# Side-chain swaps in a nanobody designed against PhoU

The target was the phosphate-specific transport system accessory protein PhoU from Micrococcaceae.

Target sequence: MRKLFMAEMEAVGDDLVEMATLVNRAMKQARVALEAHDVGLAETVIAQDARIDYLQNALDERTIELLLLQNPVATDLRLLVAALRVSSSMERMGDLARHVAALVRLRHPGHVIPEPSRLEVAEMAELAVSVGEHLERLMTSYDLTEGRDIVKINNDIDILHSQIMNNVTENVWSLTAPQAQDLTLLTMRLERFGDHAVSISRKIAYLVTGEWEPPVIA

Starting nanobody, numbered sequentially along its chain: DVQLVESGGGLVQAGGSLGLSCAASGTIFGIWAVGWYRQAPGKQREMVATSYLGGSTEYADSAKGRFTISRDNAKNTVYLQMNSLKPEDTAVYYCNYAPIFPSSTRPDYWGQGTQVTVSS

Structure prediction before any mutation:
């Protein structure tokens, strides 16, 4: 009974690690596609999201089977619920990366990033890629320093997001309406990508320590 | 690079007591459960006691009331106090550290084992 539960839990763990790897890859490739105006790479990112969706569904079904067929103690139930929530957050992160890539496809052969905002957007995208890299390491090692780094990087994303949106609102860059819309959607997706990673980091910290650790101030 | 080292095994008379310890070396993150398993000759390895993060414990029916699992987080060590030992408790005892969401690249950690022999 306990041995079977542990073996099934290993399969859940394998799916979570694979999801984190794919989410990291998706955002890295989405950033390259965005900066290089590469519609072929954007299509690759979009197509790869189906694997993340599949893994979430497979994890959901396995977790339901564990809940139905096991007599879990309360801490095992907490672990299973956390797995469902972490996988949901990672599916959202994959979806956000897919939507970044979708803007590249929508604007092909034109550019998504307005030239006046290029440096700020590049910095924000680099921070989002860094979040994805830390997430993969967190899910592979459960080293809580990775999760704390995610929170710090996300604070920088939030600051930069506010600066970009203020420039849009104040018409600093003299953007056309479509450019302002694209920039708003793009940066919102990058910001939400970071937020989901912070949510995962909190859940992992709670599971590891048994104590809720609030996020570092944004 | 994680190594688990059990100690405290040996020969003891029926009705006696024995304390096992398991020290973990190397860097271990995200341990959900620590426990003791045993394997008698010709039998499958079986759970004896498990201590979960948050303090709950689980015991095999054969160990309830006689065995107590405890841990010292500062020393990264788990203990099994075995009282009222019986000849059927004779086995190699293994400690186990189970990570949160174990995976094929981060499986459970197992020690080398320590022999416990209970003479009648």
């Amino acid at each position: 009974m306990r041995k079977l539960f542990m073996a099934e839990m290993e399969a859940v763990g394998d799916d979570l690690v694979e999801m984190a790897t794919l989410v990291n890859r998706a955002m890295k490739q989405a950033r390259v596609a965005l900066e290089a105006h590469d519609v072929g790479l954007a299509e690759t990112v979009i197509a790869q999201d189906a694997r993340i969706d599949y893994l979430q569904n497979a994890l959901d079904e396995r977790t339901i089977e564990l809940l139905l067929l096991q007599n879990p103690v309360a801490t095992d139930l907490r672990l299973l619920v956390a797995a469902l929530r972490v996988s949901s957050s990672m599916e959202r992160m994959g979806d956000l990366a897919r939507h970044v890539a979708a803007l590249v496809r929508l604007r092909h052969p034109g550019h998504v990033i307005p030239e006046p905002s290029r440096l700020e957007v590049a910095e924000m995208a680099e921070l989002a890629v860094s979040v994805g890299e830390h997430l993969e390491r967190l899910m592979t090692s459960y080293d809580l320093t990775e999760g704390r780094d995610i929170v710090k990087i996300n604070n920088d994303i939030d600051i930069l997001h506010s600066q970009i949106m203020n420039n849009v609102t104040e018409n600093v860059w003299s953007l056309t309406a479509p450019q302002a819309q694209d920039l708003t959607l793009l940066t919102m997706r990058l910001e939400r990508f970071g937020d989901h990673a912070v949510s995962i980091s909190r859940k992992i910290a709670y599971l590891v320590t048994g104590e809720w650790e609030p996020p570092v101030i944004a | 690079d994680v190594q688990l080292v059990e100690s405290g095994g040996g020969l003891v008379q029926a009705g006696g007591s024995l304390g096992l310890s398991c020290a973990a070396s190397g860097t271990i993150f995200g341990i959900w459960a620590v426990g003791w398993y045993r394997q008698a000759p010709g039998k499958q390895r079986e759970m004896v006691a498990t201590s979960y993060l948050g303090g709950s414990t689980e015991y095999a029916d054969s160990a309830k009331g006689r065995f107590t699992i405890s841990r010292d987080n500062a020393k990264n060590t788990v203990y099994l106090q075995m009282n009222s030992l019986k000849p059927e408790d004779t086995a190699v005892y293994y400690c186990n550290y189970a990570p949160i969401f174990p995976s094929s690249t981060r499986p459970d950690y197992w020690g080398q084992g320590t022999q416990v022999t209970v003479s009648s």

All structures and effects on binding described here were computed predictions, plausible perhaps, but never measured.

## 1. F29Y

The swap F29Y, in the nanobody's CDR1, left predicted binding unchanged. Tyrosine kept the aromatic ring and added a hydroxyl group capable of hydrogen bonding. Neither the starting nanobody nor this mutant could be placed reliably on PhoU, so there were no contacts to compare. The starting sequence remained the working design.

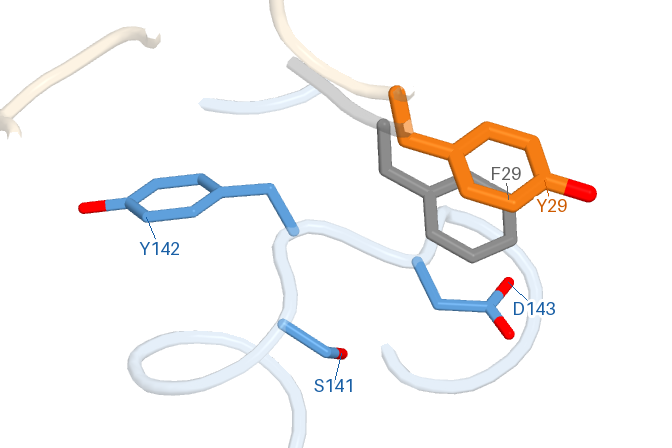
F29Y is shown near target S141, Y142 and D143, with the old side chain in gray, the new one in orange and the target's residues in blue. In every panel, a dashed line is a polar contact in that particular model; the text counts only contacts that most of the models share.

## 2. F29L

With F29L, predicted binding was again about the same. Leucine preserved the hydrophobic character of this CDR1 position without its ring, and the binding mode stayed uncertain. Neither extending the aromatic group nor removing it had made a clear difference, and F29 was kept.

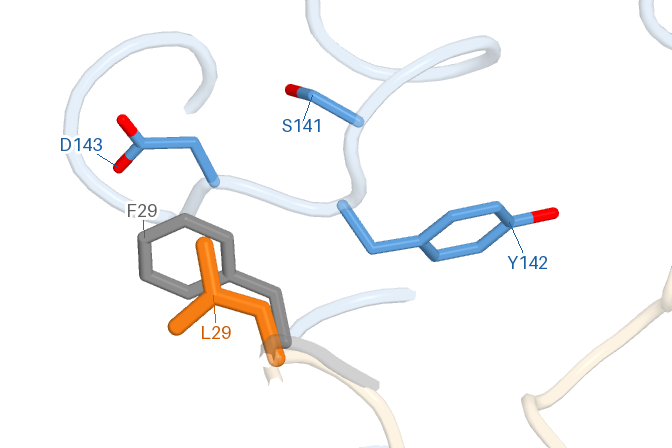
F29L is shown beside target S141, Y142 and D143.

## 3. F101V+S103I

The CDR3 pair F101V+S103I was expected to hurt binding. One swap reduced a large aromatic side chain to a short branched one, while the other replaced a small hydroxyl-bearing residue with a bulkier hydrocarbon. With no dependable placement before or after, contacts could not explain the decline, and neither swap could be blamed alone. Both were discarded.

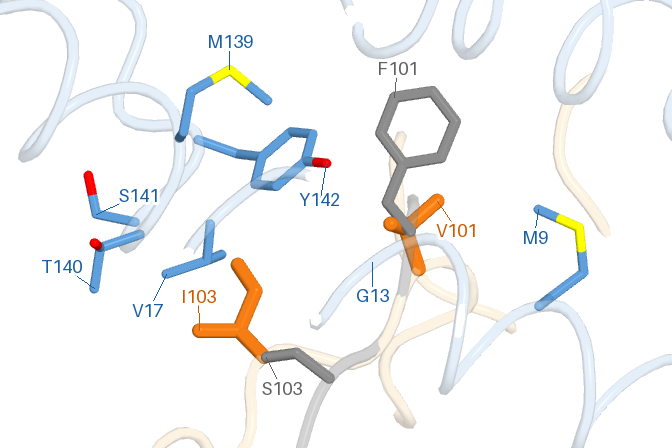
F101V+S103I is shown with target M9, G13, V17 and M139 through Y142.

## 4. R106V

Predicted binding was improved by R106V in CDR3, and this mutant became the working design. The nanobody now took up a defined position on PhoU, with V106 resting against the target's helical T140 and the nearby loop residue Y142. A compact hydrophobic side chain probably suited the threonine methyl group and tyrosine ring better than a long, flexible, charged arginine did.

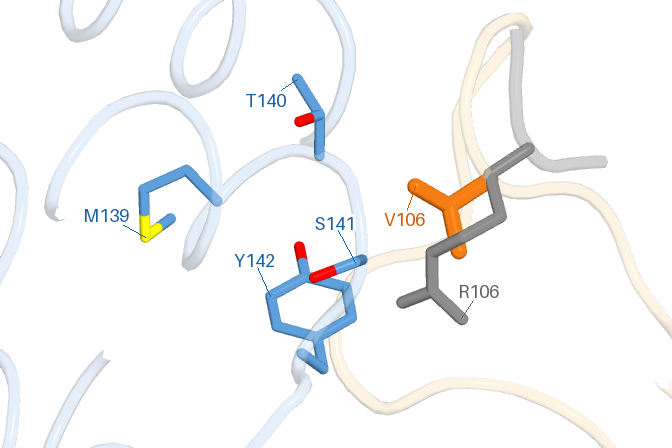
R106V is shown next to target M139, T140, S141 and Y142.

## 5. I100E

The CDR3 swap I100E greatly reduced predicted binding. In the working design, I100 lay against target L79, Y142, I204 and L207, a largely hydrophobic patch formed by helical residues and the loop tyrosine. With glutamate, the nanobody no longer had a reliable placement. Burying a carboxylate there would presumably strip away its water without supplying a positive partner. I100 was retained.

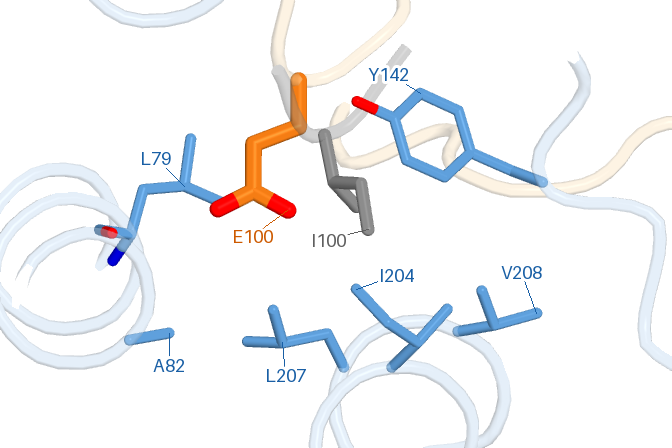
I100E is laid onto the earlier design's pose, among target L79, A82, Y142, I204, L207 and V208.

## 6. I100D

I100D was likewise expected to hurt binding severely and was dropped. The isoleucine's contacts with target L79, Y142, I204 and L207 gave way to an uncertain binding mode. Aspartate carried the same charge as glutamate on a shorter side chain, so the two results together suggested that the patch was inhospitable to an acid of either length.

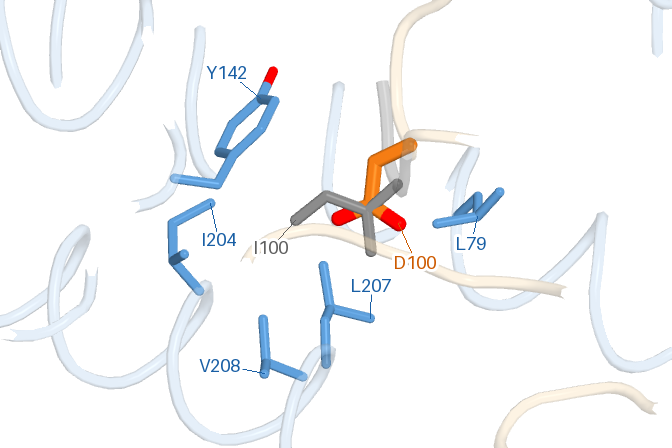
I100D is overlaid on the earlier design's pose, with target L79, Y142, I204, L207 and V208.

## 7. V106M

Predicted binding was reduced by V106M in CDR3. Valine had sat against target T140 and Y142, whereas the methionine mutant could not be positioned with confidence. Since both residues were hydrophobic, that property alone seemed insufficient here. The short, branched shape of valine may have fitted where the longer, more flexible methionine and arginine did not. The working design kept V106.

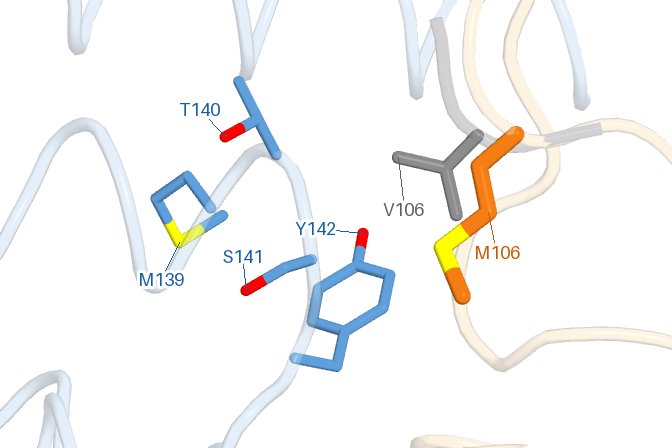
V106M is shown alongside target M139, T140, S141 and Y142.

## 8. G30D+Y52H

The mutant G30D+Y52H showed a large drop in predicted binding and was set aside. G30 in CDR1 had only grazed target Y142 and V208, while Y52 in CDR2 had leaned on target T75. No trustworthy arrangement remained after the swaps. Aspartate may have crowded the interface or restricted a backbone that needed glycine's freedom, and histidine may have covered T75 less well, but these effects could not be separated.

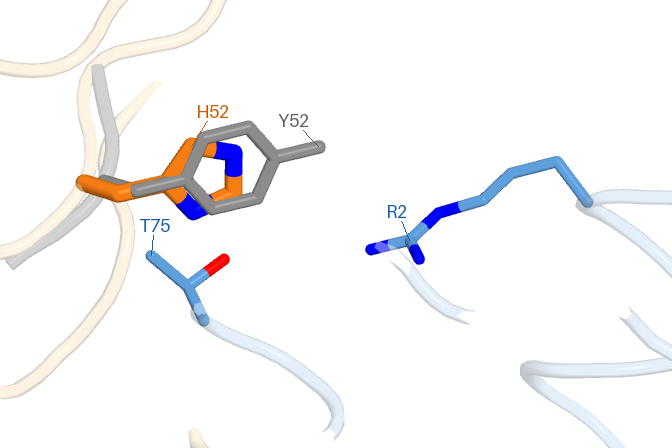
Y52H is laid onto the earlier design's pose, near target R2 and T75.

## 9. F29E+V106R

Together, F29E+V106R were expected to hurt binding, and neither was carried forward. F29 in CDR1 had contacted target Y142 and D143, and V106 in CDR3 had contacted T140 and Y142, but the mutant's placement was unresolved. Restoring arginine undid the earlier favorable swap, which could have been enough to explain the loss. Glutamate might also have been repelled by target D143, although its effect was not isolated.

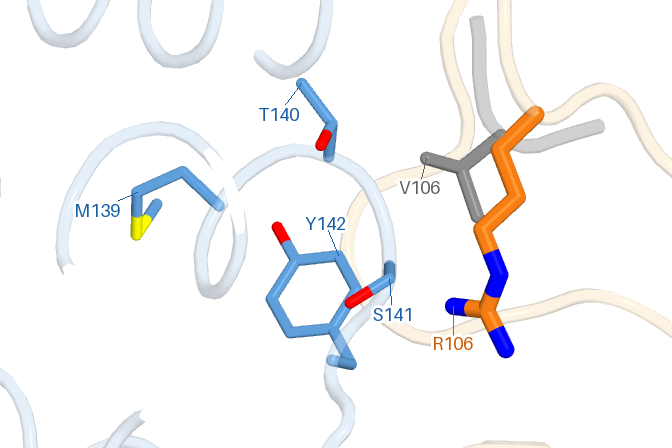
V106R is shown with target M139, T140, S141 and Y142.

## 10. I100S+F101R

Predicted binding was sharply reduced by I100S+F101R in CDR3. Both original residues had met target L79, Y142, I204 and L207. F101 had also reached target L16, A82 and A83, and its backbone had hydrogen-bonded to Y142. A small polar residue and a charged one probably dismantled this hydrophobic core, consistent with the loss of a defined binding mode. Their separate contributions were unknown, and the pair was rejected.

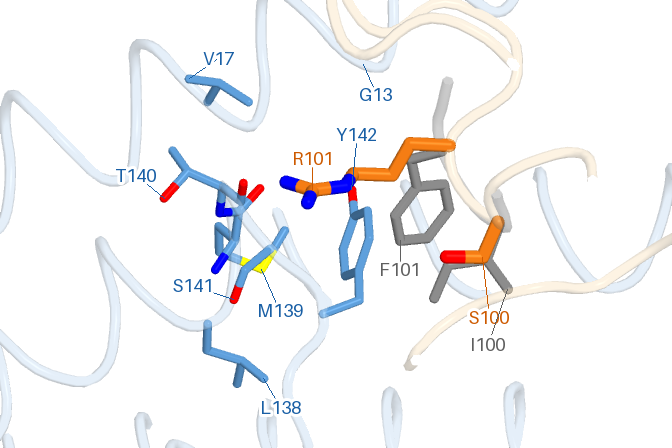
I100S+F101R is superimposed on the earlier design's pose, with target G13, V17 and L138 through Y142.

## 11. I100T

On its own, I100T was expected to hurt binding badly, so isoleucine stayed. Its packing against target L79, Y142, I204 and L207 was replaced by no dependable arrangement. Threonine shared isoleucine's branching near the backbone, but was smaller and carried a hydroxyl group. Charge was therefore unlikely to be the whole explanation for the acidic mutants, as even a neutral polar residue appeared to suit this patch poorly.

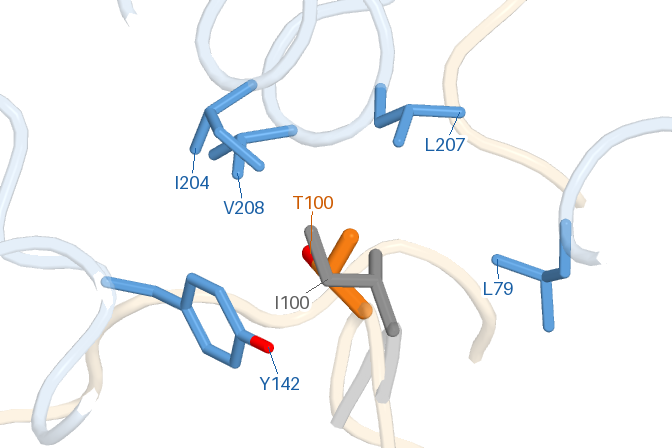
I100T is shown among target L79, Y142, I204, L207 and V208.

## 12. L53S

The CDR2 swap L53S improved predicted binding and joined V106 in the working design. Leucine had made a nonpolar contact with target V208, whereas serine formed a hydrogen bond to the backbone of target L207. These residues lay near the end of a helix, where backbone carbonyls often lack partners within the helix. A small hydrogen-bond donor plausibly made better use of that site than a bulky hydrocarbon.

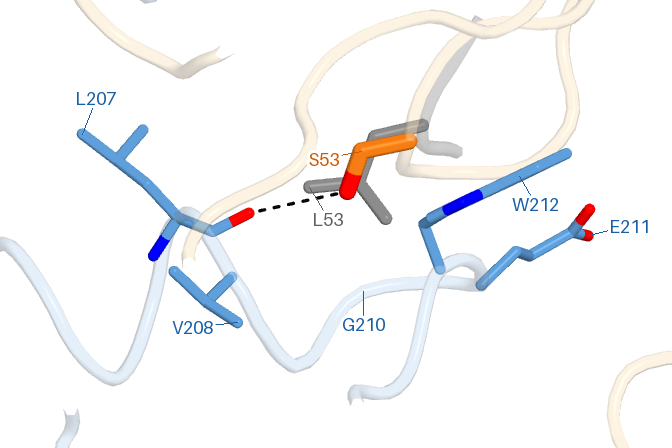
L53S is shown near target L207, V208, G210, E211 and W212.

## 13. F29K

Predicted binding was essentially unchanged by F29K in CDR1. Phenylalanine had lain against target Y142 and D143. Lysine gave up the tyrosine contact but stayed against D143 and formed a salt bridge with it. The new attraction may merely have offset the lost packing, especially if surrounding water weakened it. The swap was not adopted.

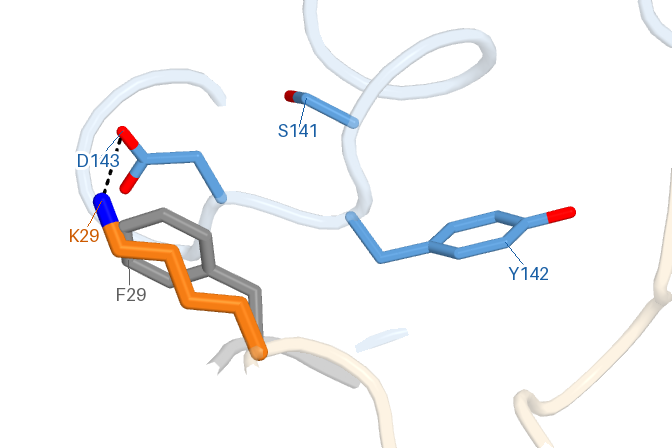
F29K is shown beside target S141, Y142 and D143.

## 14. F29P+S104R

The combination F29P+S104R was expected to help binding, and both swaps entered the working design. In CDR3, S104 had hydrogen-bonded to the target's helical D14 through both side chain and backbone. Arginine kept the backbone bond, lay along D14 and formed a salt bridge with it. In CDR1, proline traded the phenylalanine's contacts with target Y142 and D143 for a light touch on S141 and Y142. Elsewhere, nanobody F101 gained contact with target I204. The charge pairing offered a plausible explanation, but neither swap was tested alone.

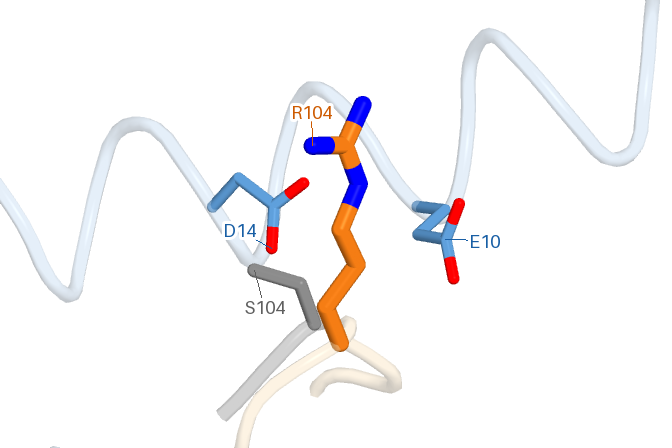
S104R is shown with target E10 and D14.

## 15. P29S

P29S made no appreciable difference to predicted binding, and proline was kept. Like proline, serine only brushed target S141 and Y142, adding a faint contact with D143. Nanobody P99 gained packing against target Y142, as did F101 against L207, while G30 lost its backbone-to-backbone hydrogen bond with Y142. These shifts may have cancelled out. Every single swap at position 29 had been neutral, suggesting a tolerant site at the interface's edge.

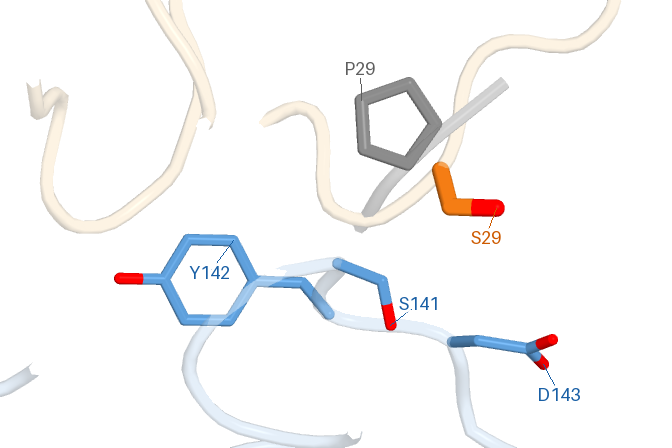
P29S is shown next to target S141, Y142 and D143.

## 16. I31W+S53Q

With I31W+S53Q, predicted binding stayed about level. I31 in CDR1 had made marginal contact with target V208, and the larger tryptophan found no consistent partner. In CDR2, glutamine preserved serine's contact with V208 but lacked its hydrogen bond to the target's L207 backbone. That bond was thus apparently dispensable in this pairing, and may not have been the whole reason L53S had helped. Neither swap was retained.

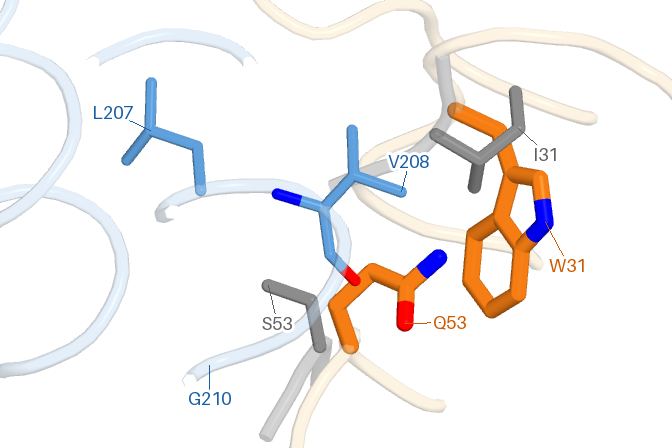
I31W+S53Q is shown near target L207, V208 and G210.

## 17. W32R+I100V

Predicted binding was improved by W32R+I100V, and both swaps were kept. In CDR1, W32 had touched target R78, L79 and L207, whereas arginine touched only L79. In CDR3, I100 had by this stage contacted target Y142, L207 and V208, and valine exchanged V208 for I204. Nanobody S53 moved its hydrogen bond from the target's L207 backbone to that of V208 and gained contact with T209, while F101 reached target V86.

The pair may have let the loops settle more snugly, although neither swap could be credited alone. Valine resembled threonine in size, so the earlier I100T loss probably reflected polarity more than lost bulk.

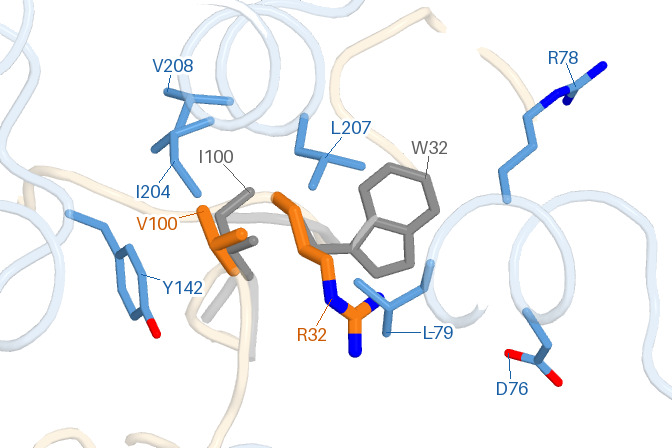
W32R+I100V is shown with target D76, R78, L79, Y142, I204, L207 and V208.

## The final design and what PhoU favored

The best design overall was the last mutant, carrying F29P+W32R+L53S+I100V+S104R+R106V. Its predicted binding was far better than that of the starting nanobody, although its interface was modelled with only moderate confidence.

Final sequence: DVQLVESGGGLVQAGGSLGLSCAASGTIPGIRAVGWYRQAPGKQREMVATSYSGGSTEYADSAKGRFTISRDNAKNTVYLQMNSLKPEDTAVYYCNYAPVFPSRTVPDYWGQGTQVTVSS

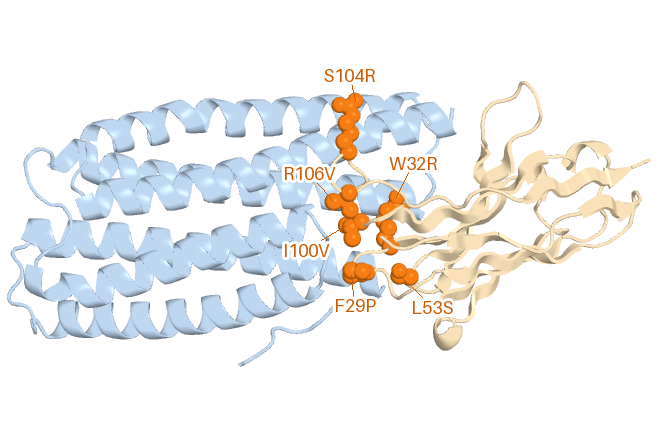
The whole final complex is shown with the target in pale blue, the binder in pale orange and the side chains that differ from the start as orange spheres.

The predictions favored a hydrophobic CDR3 core. Nanobody F101 lay among target L16, L79, A82, A83, V86, M139, Y142 and I204, a setting suited to a large nonpolar ring, though it was never swapped alone. Position 100 suited a branched hydrocarbon, valine or isoleucine, and position 106 did best with compact valine against target T140 and Y142.

Around that core, the favored design placed polar groups beside specific partners. R104 formed salt bridges with target E10 and D14, the small S53 bonded to the backbone at a helix end, Y52 bonded to T75, and G30 paired its backbone with that of Y142. R32 against target L79 was part of a favorable pair, while position 29 accepted varied side chains.

The predictions argued against acidic or polar residues at 100 and long side chains at 106. Less specifically, because the swaps came in pairs, they also discouraged replacing F101 or changing G30 and Y52 together. Overall, they favored a closely fitted nonpolar centre, with charges and hydroxyl groups kept to the surrounding positions where PhoU offered them partners.